The target is a creatininase family protein from Candidatus Altarchaeota, possibly a single domain of it. The site combines a polar, partly charged helical surface with loops rich in tryptophan and proline. A 63-residue helical minibinder lies across it, making most of its contacts through its second helix.

Target sequence: MDYVFFSVGSFEQHGPHLPYETDSLIADAVAKKVAKKIKAKVGGSIDVGVSTEHMDFPGTKTLSVGEFKKKITKTLDETPSAFFVNAHGGNNRVLDELRVPHVNLTRFFKPYDHAGEIETSIMLYINPRLVKKEGIRKHKFSWPDKPGWRMKDYSESGVLGDPTKADEKKGREYLQILVDKTIDTIRDGSIL

Starting binder: MDLFELFEEQDDEELADAKMEWMEFSQQAYADPDARNDPEFRRRLNEHYRRFRRLREEAERRR

Computed backbone of the complex, before any changes:
Amino acid sequence: MDYVFFSVGSFEQHGPHLPYETDSLIADAVAKKVAKKIKAKVGGSIDVGVSTEHMDFPGTKTLSVGEFKKKITKTLDETPSAFFVNAHGGNNRVLDELRVPHVNLTRFFKPYDHAGEIETSIMLYINPRLVKKEGIRKHKFSWPDKPGWRMKDYSESGVLGDPTKADEKKGREYLQILVDKTIDTIRDGSIL
Amino acid sequence: MDLFELFEEQDDEELADAKMEWMEFSQQAYADPDARNDPEFRRRLNEHYRRFRRLREEAERRR
């Protein structure tokens, strides 16, 4: 099947050093590289996702689950061959439940951080001018341990991870892992 | 990679999987009133939480 790739991200806080569009930019970079490698098209993007756990942070935007589902199904109605490249964890289960062709990039790293080493490294590689290096520091945080968690309860800064470990070379390697894993997922046919 | 190393990597990977799955269900519970009010979803959320806790406790004992 010849897919048309759509990047799926969010518009949410990513600590003091990364832009709100971080997930969307990562998803777009992966979608473009995958499409180029397998000679497919990129059709567009969905740049606001389900970010309810980040809503205590100013500037974060979210869709309801219903609104997000409508955007995905509308995209499929207009482009029946759509494949969704998703970089935001809050979208993962919704896309699974819709049973649309997709990949959830955050599942390829365990754990996937939030504005920590992984995301900061990728951004240093793909969009270094959008990284506010003066905001790269260690942050106090704990991993969520309660159902229905809010990011503010576990990280005052909104960061889960250590962005001081990030660098551009790691970013190139991490991005390539995401691209390779996406292609493997497509070739294995495991995206029913 | 020898058998002993492969066994330890599988254990760490299993804990990482359990953590990821539990966190995703927790995010969904927060974002989706229909999900968190569904008895089947709540059962699955609790199953993932118990599995995560069990694997974390086992890993702590081995370290």

All structures and outcomes here are computed, so any effect on binding, however plausible, is only a prediction. Each trial mutates the running best, initially the starting binder, and is compared with it.

Trial 1 makes E24R and Q27M in helix 2 and F41N in helix 4, and ranks far worse, with no reliable pose. The binder's E24 had formed a salt bridge with the target's R107 and a hydrogen bond with its N92, while Q27 hydrogen-bonded to the target's E53. Arginine reverses the charge and methionine gives up the polar amide, so either could be responsible. F41 had no steady hold on the target.

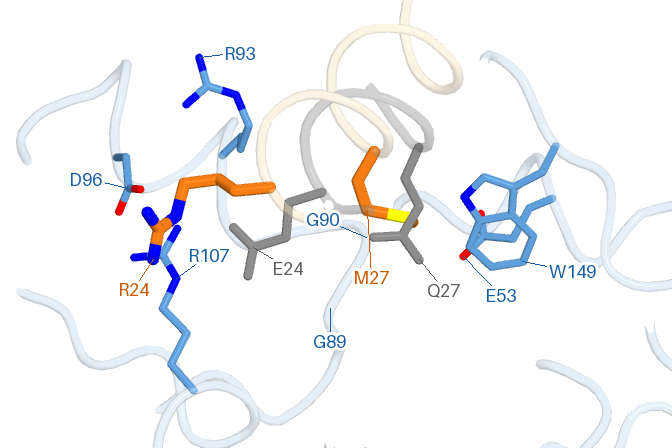
Q27M and E24R laid onto the earlier pose near target E53, R93, R107 and W149, with old side chains gray, new ones orange and target residues blue. Dashes in these pictures mark polar contacts in a single prediction; the description keeps to bonds found in a majority of the models.

Trial 2, with E24Q, F41M and Y49I, also ranks far lower and yields no dependable pose. Glutamine keeps the shape of E24 but lacks the charge that paired with the target's R107. That is a plausible cost, though the helix 4 mutations could also disturb the binder's own packing.

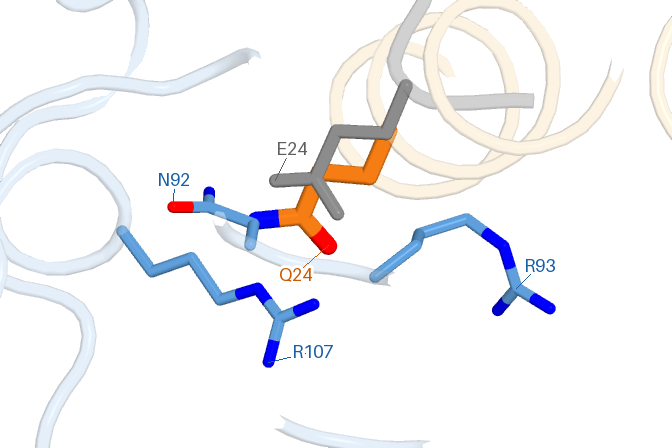
E24Q laid onto the earlier pose, beside target N92, R93 and R107.

In trial 3, W22F, E24D and Q28R give a design that ranks worse. F22 still lies against the target's D145, K146 and P147, and D24 keeps the bonds that glutamate made. R28 trades glutamine's hydrogen bonds to the target's R93 and E97 for a salt bridge with E97, but brings its charge near the target's K69. That repulsion may contribute.

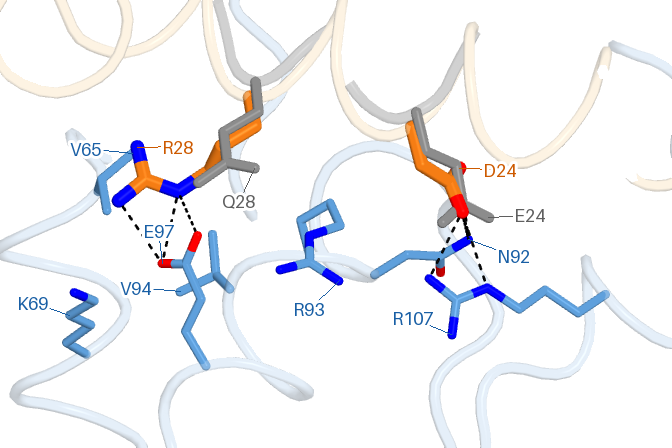
E24D and Q28R with target K69, N92, R93, E97 and R107.

Trial 4 combines D17L, L45V and Y49D. It ranks far worse, and its placement on the target is uncertain. The binder's D17 had paired with the target's K110, which leucine cannot do, and L45 had rested on the target's P147. Aspartate at 49 could also put a negative charge near the target's D145.

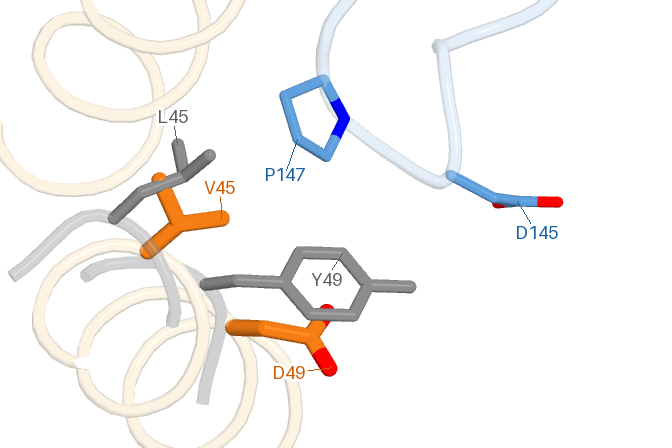
L45V and Y49D with target D145 and P147.

F25R and Y49F make up trial 5, which ranks far lower, again without a trustworthy pose. The binder's F25 had leaned on the target's R93, while Y49 only grazed the target's D145. One mutation adds a charge and the other removes a hydroxyl, and their effects cannot be separated here.

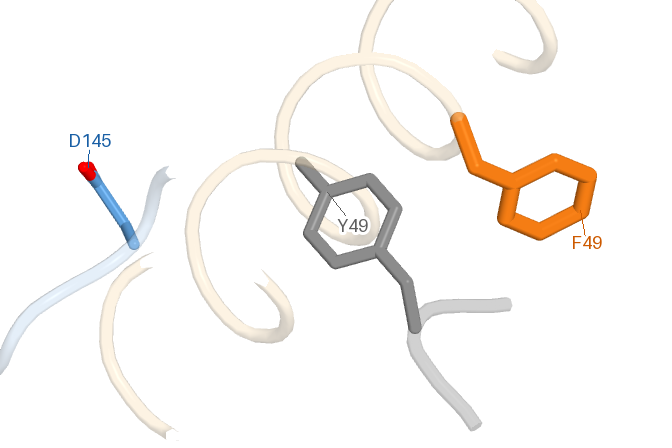
Y49F laid onto the earlier pose, near target D145.

Trial 6 introduces K19W and Y30F, both in helix 2, and ranks higher. Lysine had touched the target's W143. Tryptophan covers both W143 and P111 and hydrogen-bonds to the backbone of the target's P144, so a broad ring seems well suited to this loop. F30 keeps tyrosine's contacts with the target's T52, E53 and R150, losing the one with G148. In helix 1, the binder's L3 and F4 now meet the target's W143 too. The pair shares the credit and carries forward as the running best.

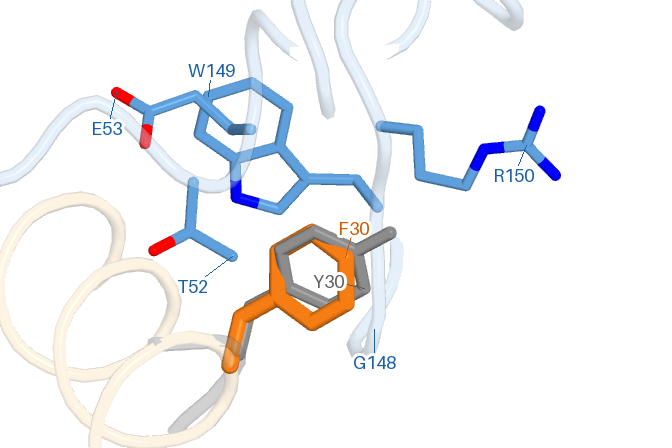
Y30F among target T52, E53, G148, W149 and R150.

With L3Y, E8K and Q28E, trial 7 ranks about the same. Y3 touches the target's W143 as leucine did, and position 8 switches its salt bridge from the target's K165 to its E117. E28 pairs with the target's R93 but sits near the like-charged E97. Gains and losses may cancel, and the running best stays.

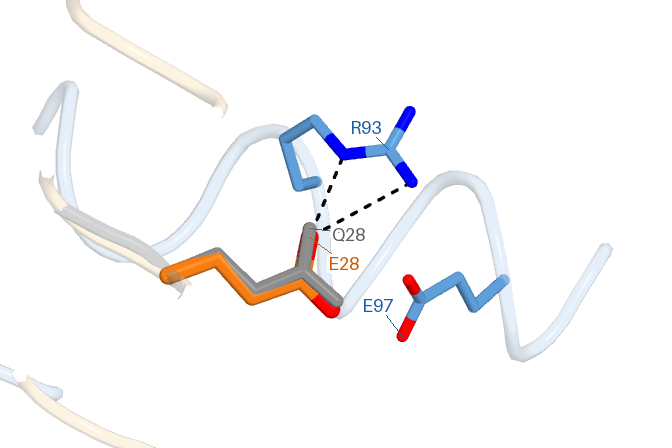
Q28E beside target R93 and E97.

Trial 8 tries F30Y, A31M and D32S at the end of helix 2 and in the loop beyond, and ranks far worse. Y30 touches the target's T52 and G148 but lets go of E53 and R150, while S32 loses aspartate's contact with the target's V65. M31 settles against the target's V50 and T52. Since tyrosine reached R150 in the starting binder, the bulkier methionine next door may be displacing it.

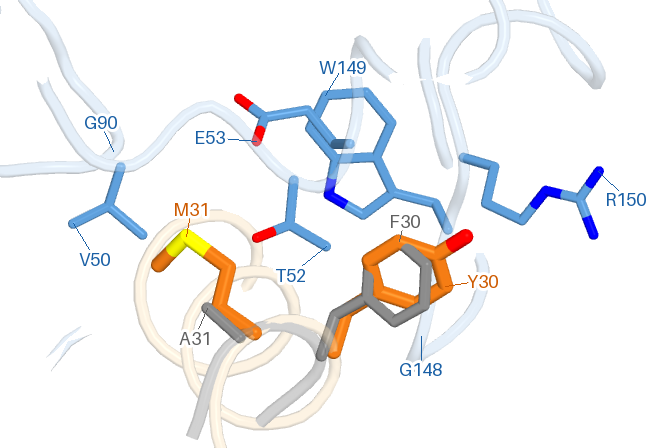
F30Y and A31M with target V50, T52, E53, G148 and R150.

Trial 9, W22R with M23Y, ranks lower. The binder's W22 had spread along the target's loop from P144 to P147, and M23 had touched the target's P144 and W149. The binder now adopts a different pose, with R22 on the target's F11 and Y23 against its L18, P19 and K132. Losing the tryptophan ring may have loosened the original grip.

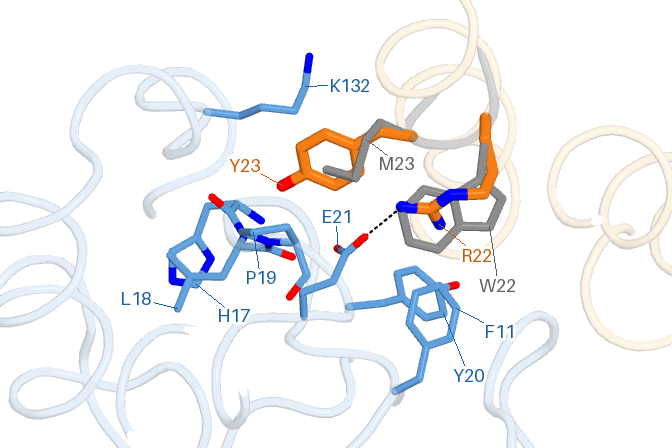
M23Y and W22R, with the old binder laid onto the new pose, near target F11, H17, L18, P19 and K132.

Trial 10 pairs E24Q with A31D and ranks far lower. Q24 manages a hydrogen bond to the target's R107, but loses the salt bridge and the contacts with its N92 and R93. D31 bonds to the target's T52 and R93, evidently without rescuing the design. Together with trial 2, this suggests that the charge at 24 matters, although E24Q never appears alone.

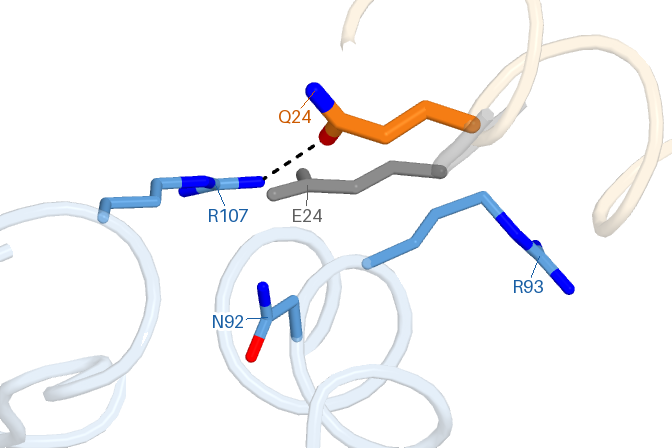
E24Q with target N92, R93 and R107.

Trial 11 brings F4Y, M23F and F25R, and ranks better. Y4 keeps phenylalanine's contacts with the target's F141 and W143 and extends to G161. F23 occupies methionine's place against the target's P144 and W149, where a rigid ring may fit more snugly. R25 still lies against the target's R93 despite their like charges, so the contacts give no clear reason to prefer it. They do show it can be accommodated, which casts some suspicion on Y49F in trial 5. All three mutations join the running best.

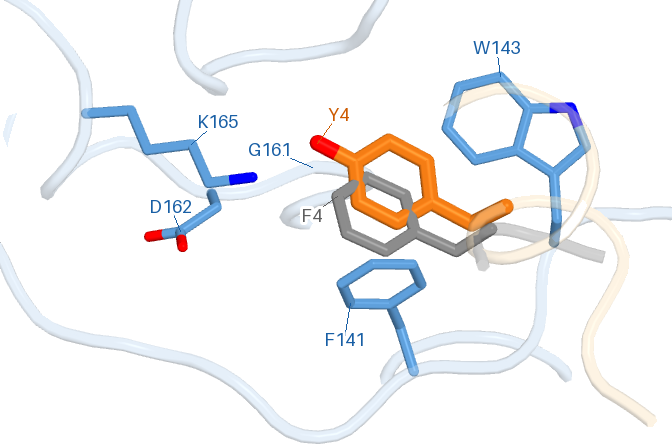
F4Y with target F141, W143, G161, D162 and K165.

D2V and Q28R follow in trial 12, which ranks far worse. Position 2 only brushes the target before and after, though the binder's nearby Y4 loses contact with the target's W143. As in trial 3, R28 pairs with the target's E97, approaches its K69 and drops the hydrogen bond to its R93. Neutral glutamine, able to both donate and accept hydrogen bonds, seems a better match for these mixed charges.

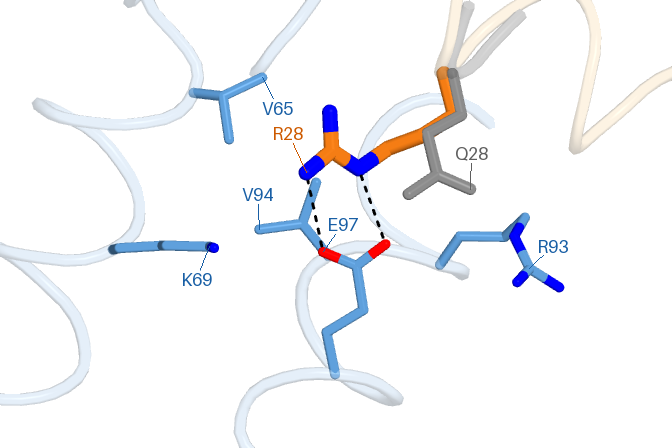
Q28R among target V65, K69, R93, V94 and E97.

Trial 13 makes M20F and F30L and ranks lower. F20 touches the target's R107 just as methionine did. L30 keeps the target's T52 and E53 but no longer reaches R150, which suggests that a flat ring spans this patch better.

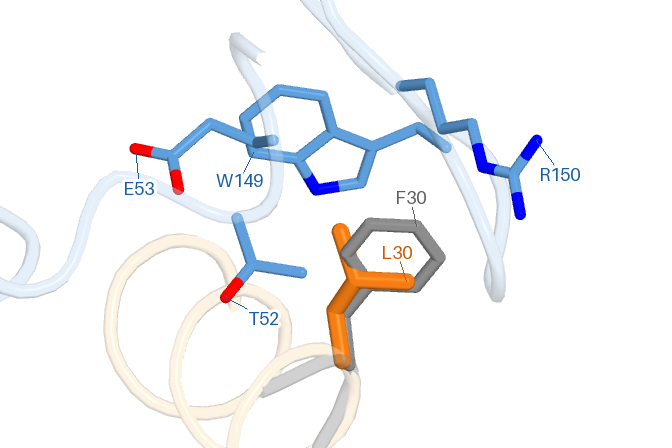
F30L with target T52, E53, W149 and R150.

In trial 14, F7W, Y49I and R56H rank far lower. W7, in helix 1, keeps the target's P111 but loses W143. In helix 4, I49 still touches the target's P147 but cannot make tyrosine's hydrogen bond to the D145 backbone, and H56 gives up arginine's salt bridge with that same aspartate. The binder's F52 comes away from it too, so the hold is probably weakened on both helices.

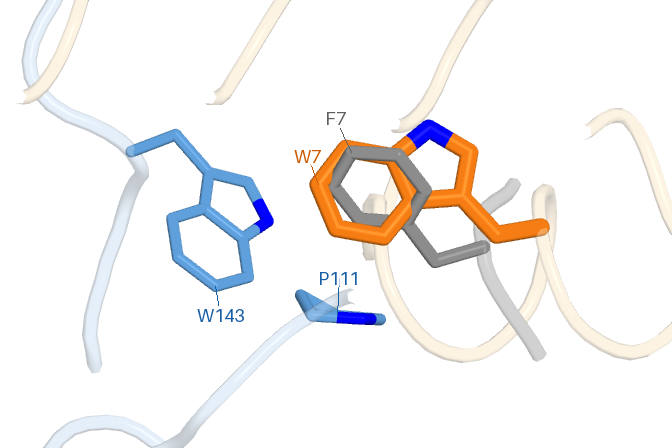
F7W beside target P111 and W143.

Trial 15 combines R25S with F30L and ranks worse. S25 replaces a like-charge encounter with a hydrogen bond to the target's R93, which looks favorable. However, L30 again misses the target's R150, and the binder's Y4 and W22 lose the target's G161 and P147, respectively. The same losses appeared in trial 13, making F30L the likelier cause.

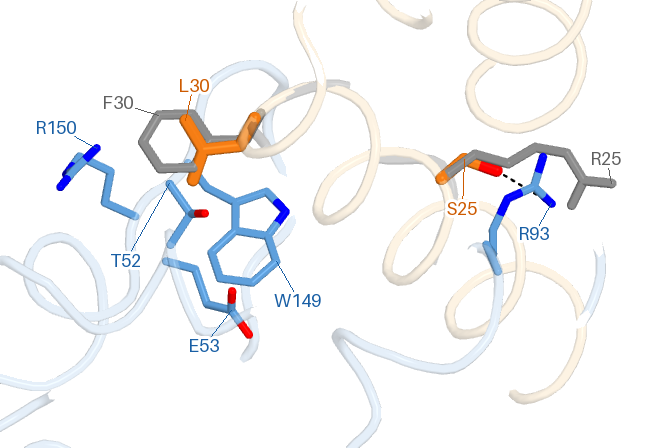
F30L and R25S with target T52, E53, R93 and R150.

A16Q and W22H, in trial 16, rank far worse. Q16 keeps alanine's contact with the target's K110 and adds a hydrogen bond to its backbone. The smaller H22 retains the target's K146 and P147 but loses P144 and D145, and the binder's Y49 loses its bond to that loop. Position 22 appears to benefit from a large ring.

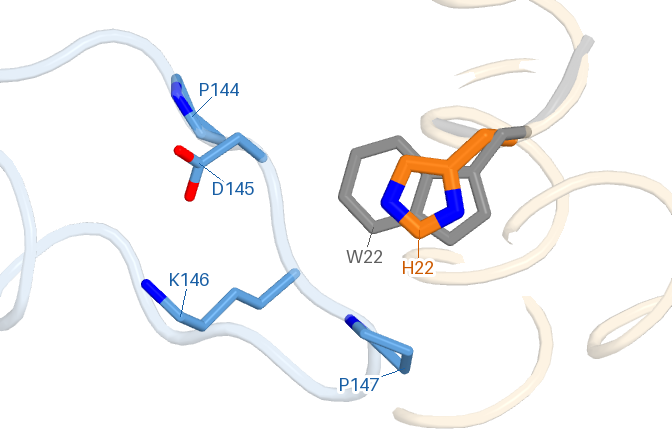
W22H along target P144, D145, K146 and P147.

Trial 17 tests M20F, Q27T and Y49Q, and ranks lower. F20 again stays on the target's R107. The shorter T27 hydrogen-bonds to the target's W149, whereas glutamine had bonded to E53. Q49 touches the target's P147 but lacks tyrosine's bond to the D145 backbone. Either lost bond could matter, and M20F cannot be cleared.

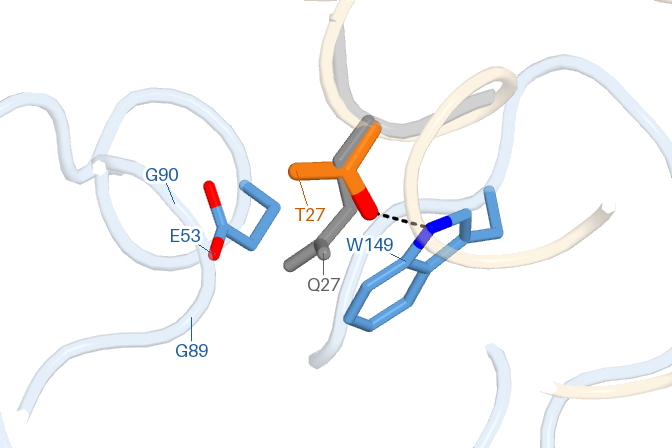
Q27T with target E53, G89, G90 and W149.

Trial 18 makes F7L, F23L and F30P and ranks far lower. L7 loses the target's W143, while L23 keeps its P144 and W149. P30 stays on the target's T52 and picks up G148 but leaves E53 and R150. Removing these rings probably shrinks the buried surface, and proline may also distort helix 2.

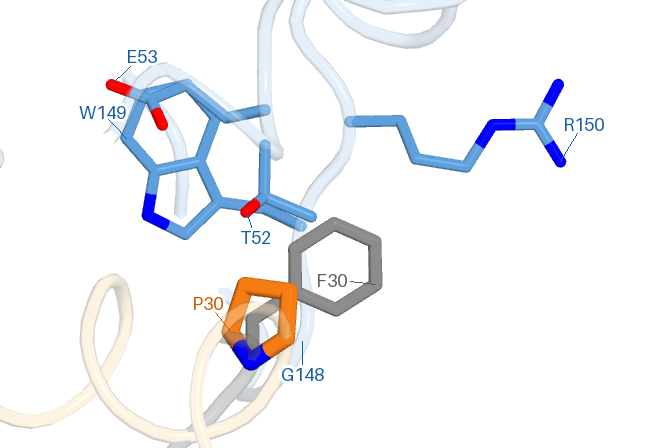
F30P with target T52, E53, G148, W149 and R150.

The best design overall comes from trial 11 and carries F4Y, K19W, M23F, F25R and Y30F. It ranks far higher than the starting binder, and its interface is predicted with confidence.

Final binder: MDLYELFEEQDDEELADAWMEWFERSQQAFADPDARNDPEFRRRLNEHYRRFRRLREEAERRR

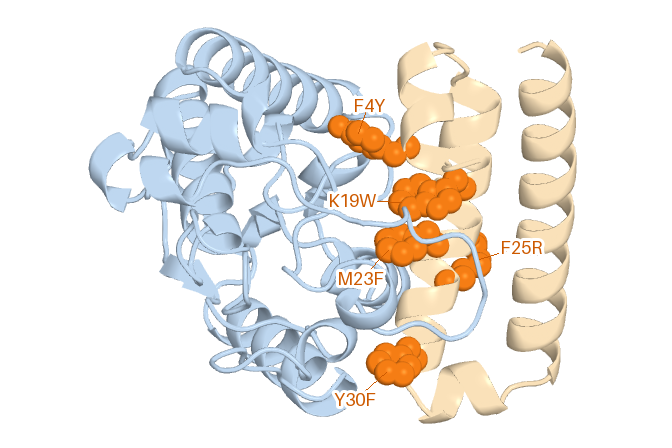
The final complex, with the target pale blue, the binder pale orange and side chains that differ from the start as orange spheres.

Against this target, the predictions favor aromatic side chains along the loops. The binder's Y4, F7 and W19 gather around the target's W143, its W22 follows the stretch from P144 to P147, and its F23 meets P144 and W149. F30 spans the target's T52, E53 and R150. Size needs to match the spot, since neither tryptophan nor leucine at 7 keeps the contact with W143.

The polar positions appear just as particular. The predictions favor glutamate at 24 for the target's R107 and N92, aspartate at 17 for its K110, and glutamines at 27 and 28 for its E53, R93 and E97. On helix 4, they favor Y49 and R56 holding the target's D145.

They argue against removing the negative charge at 24, placing arginine at 28, shrinking the rings at 22 or 30, and replacing alanine at 31 or tyrosine at 49. Because every trial changes several residues together, these preferences remain inferences, firmest where the same pattern recurs.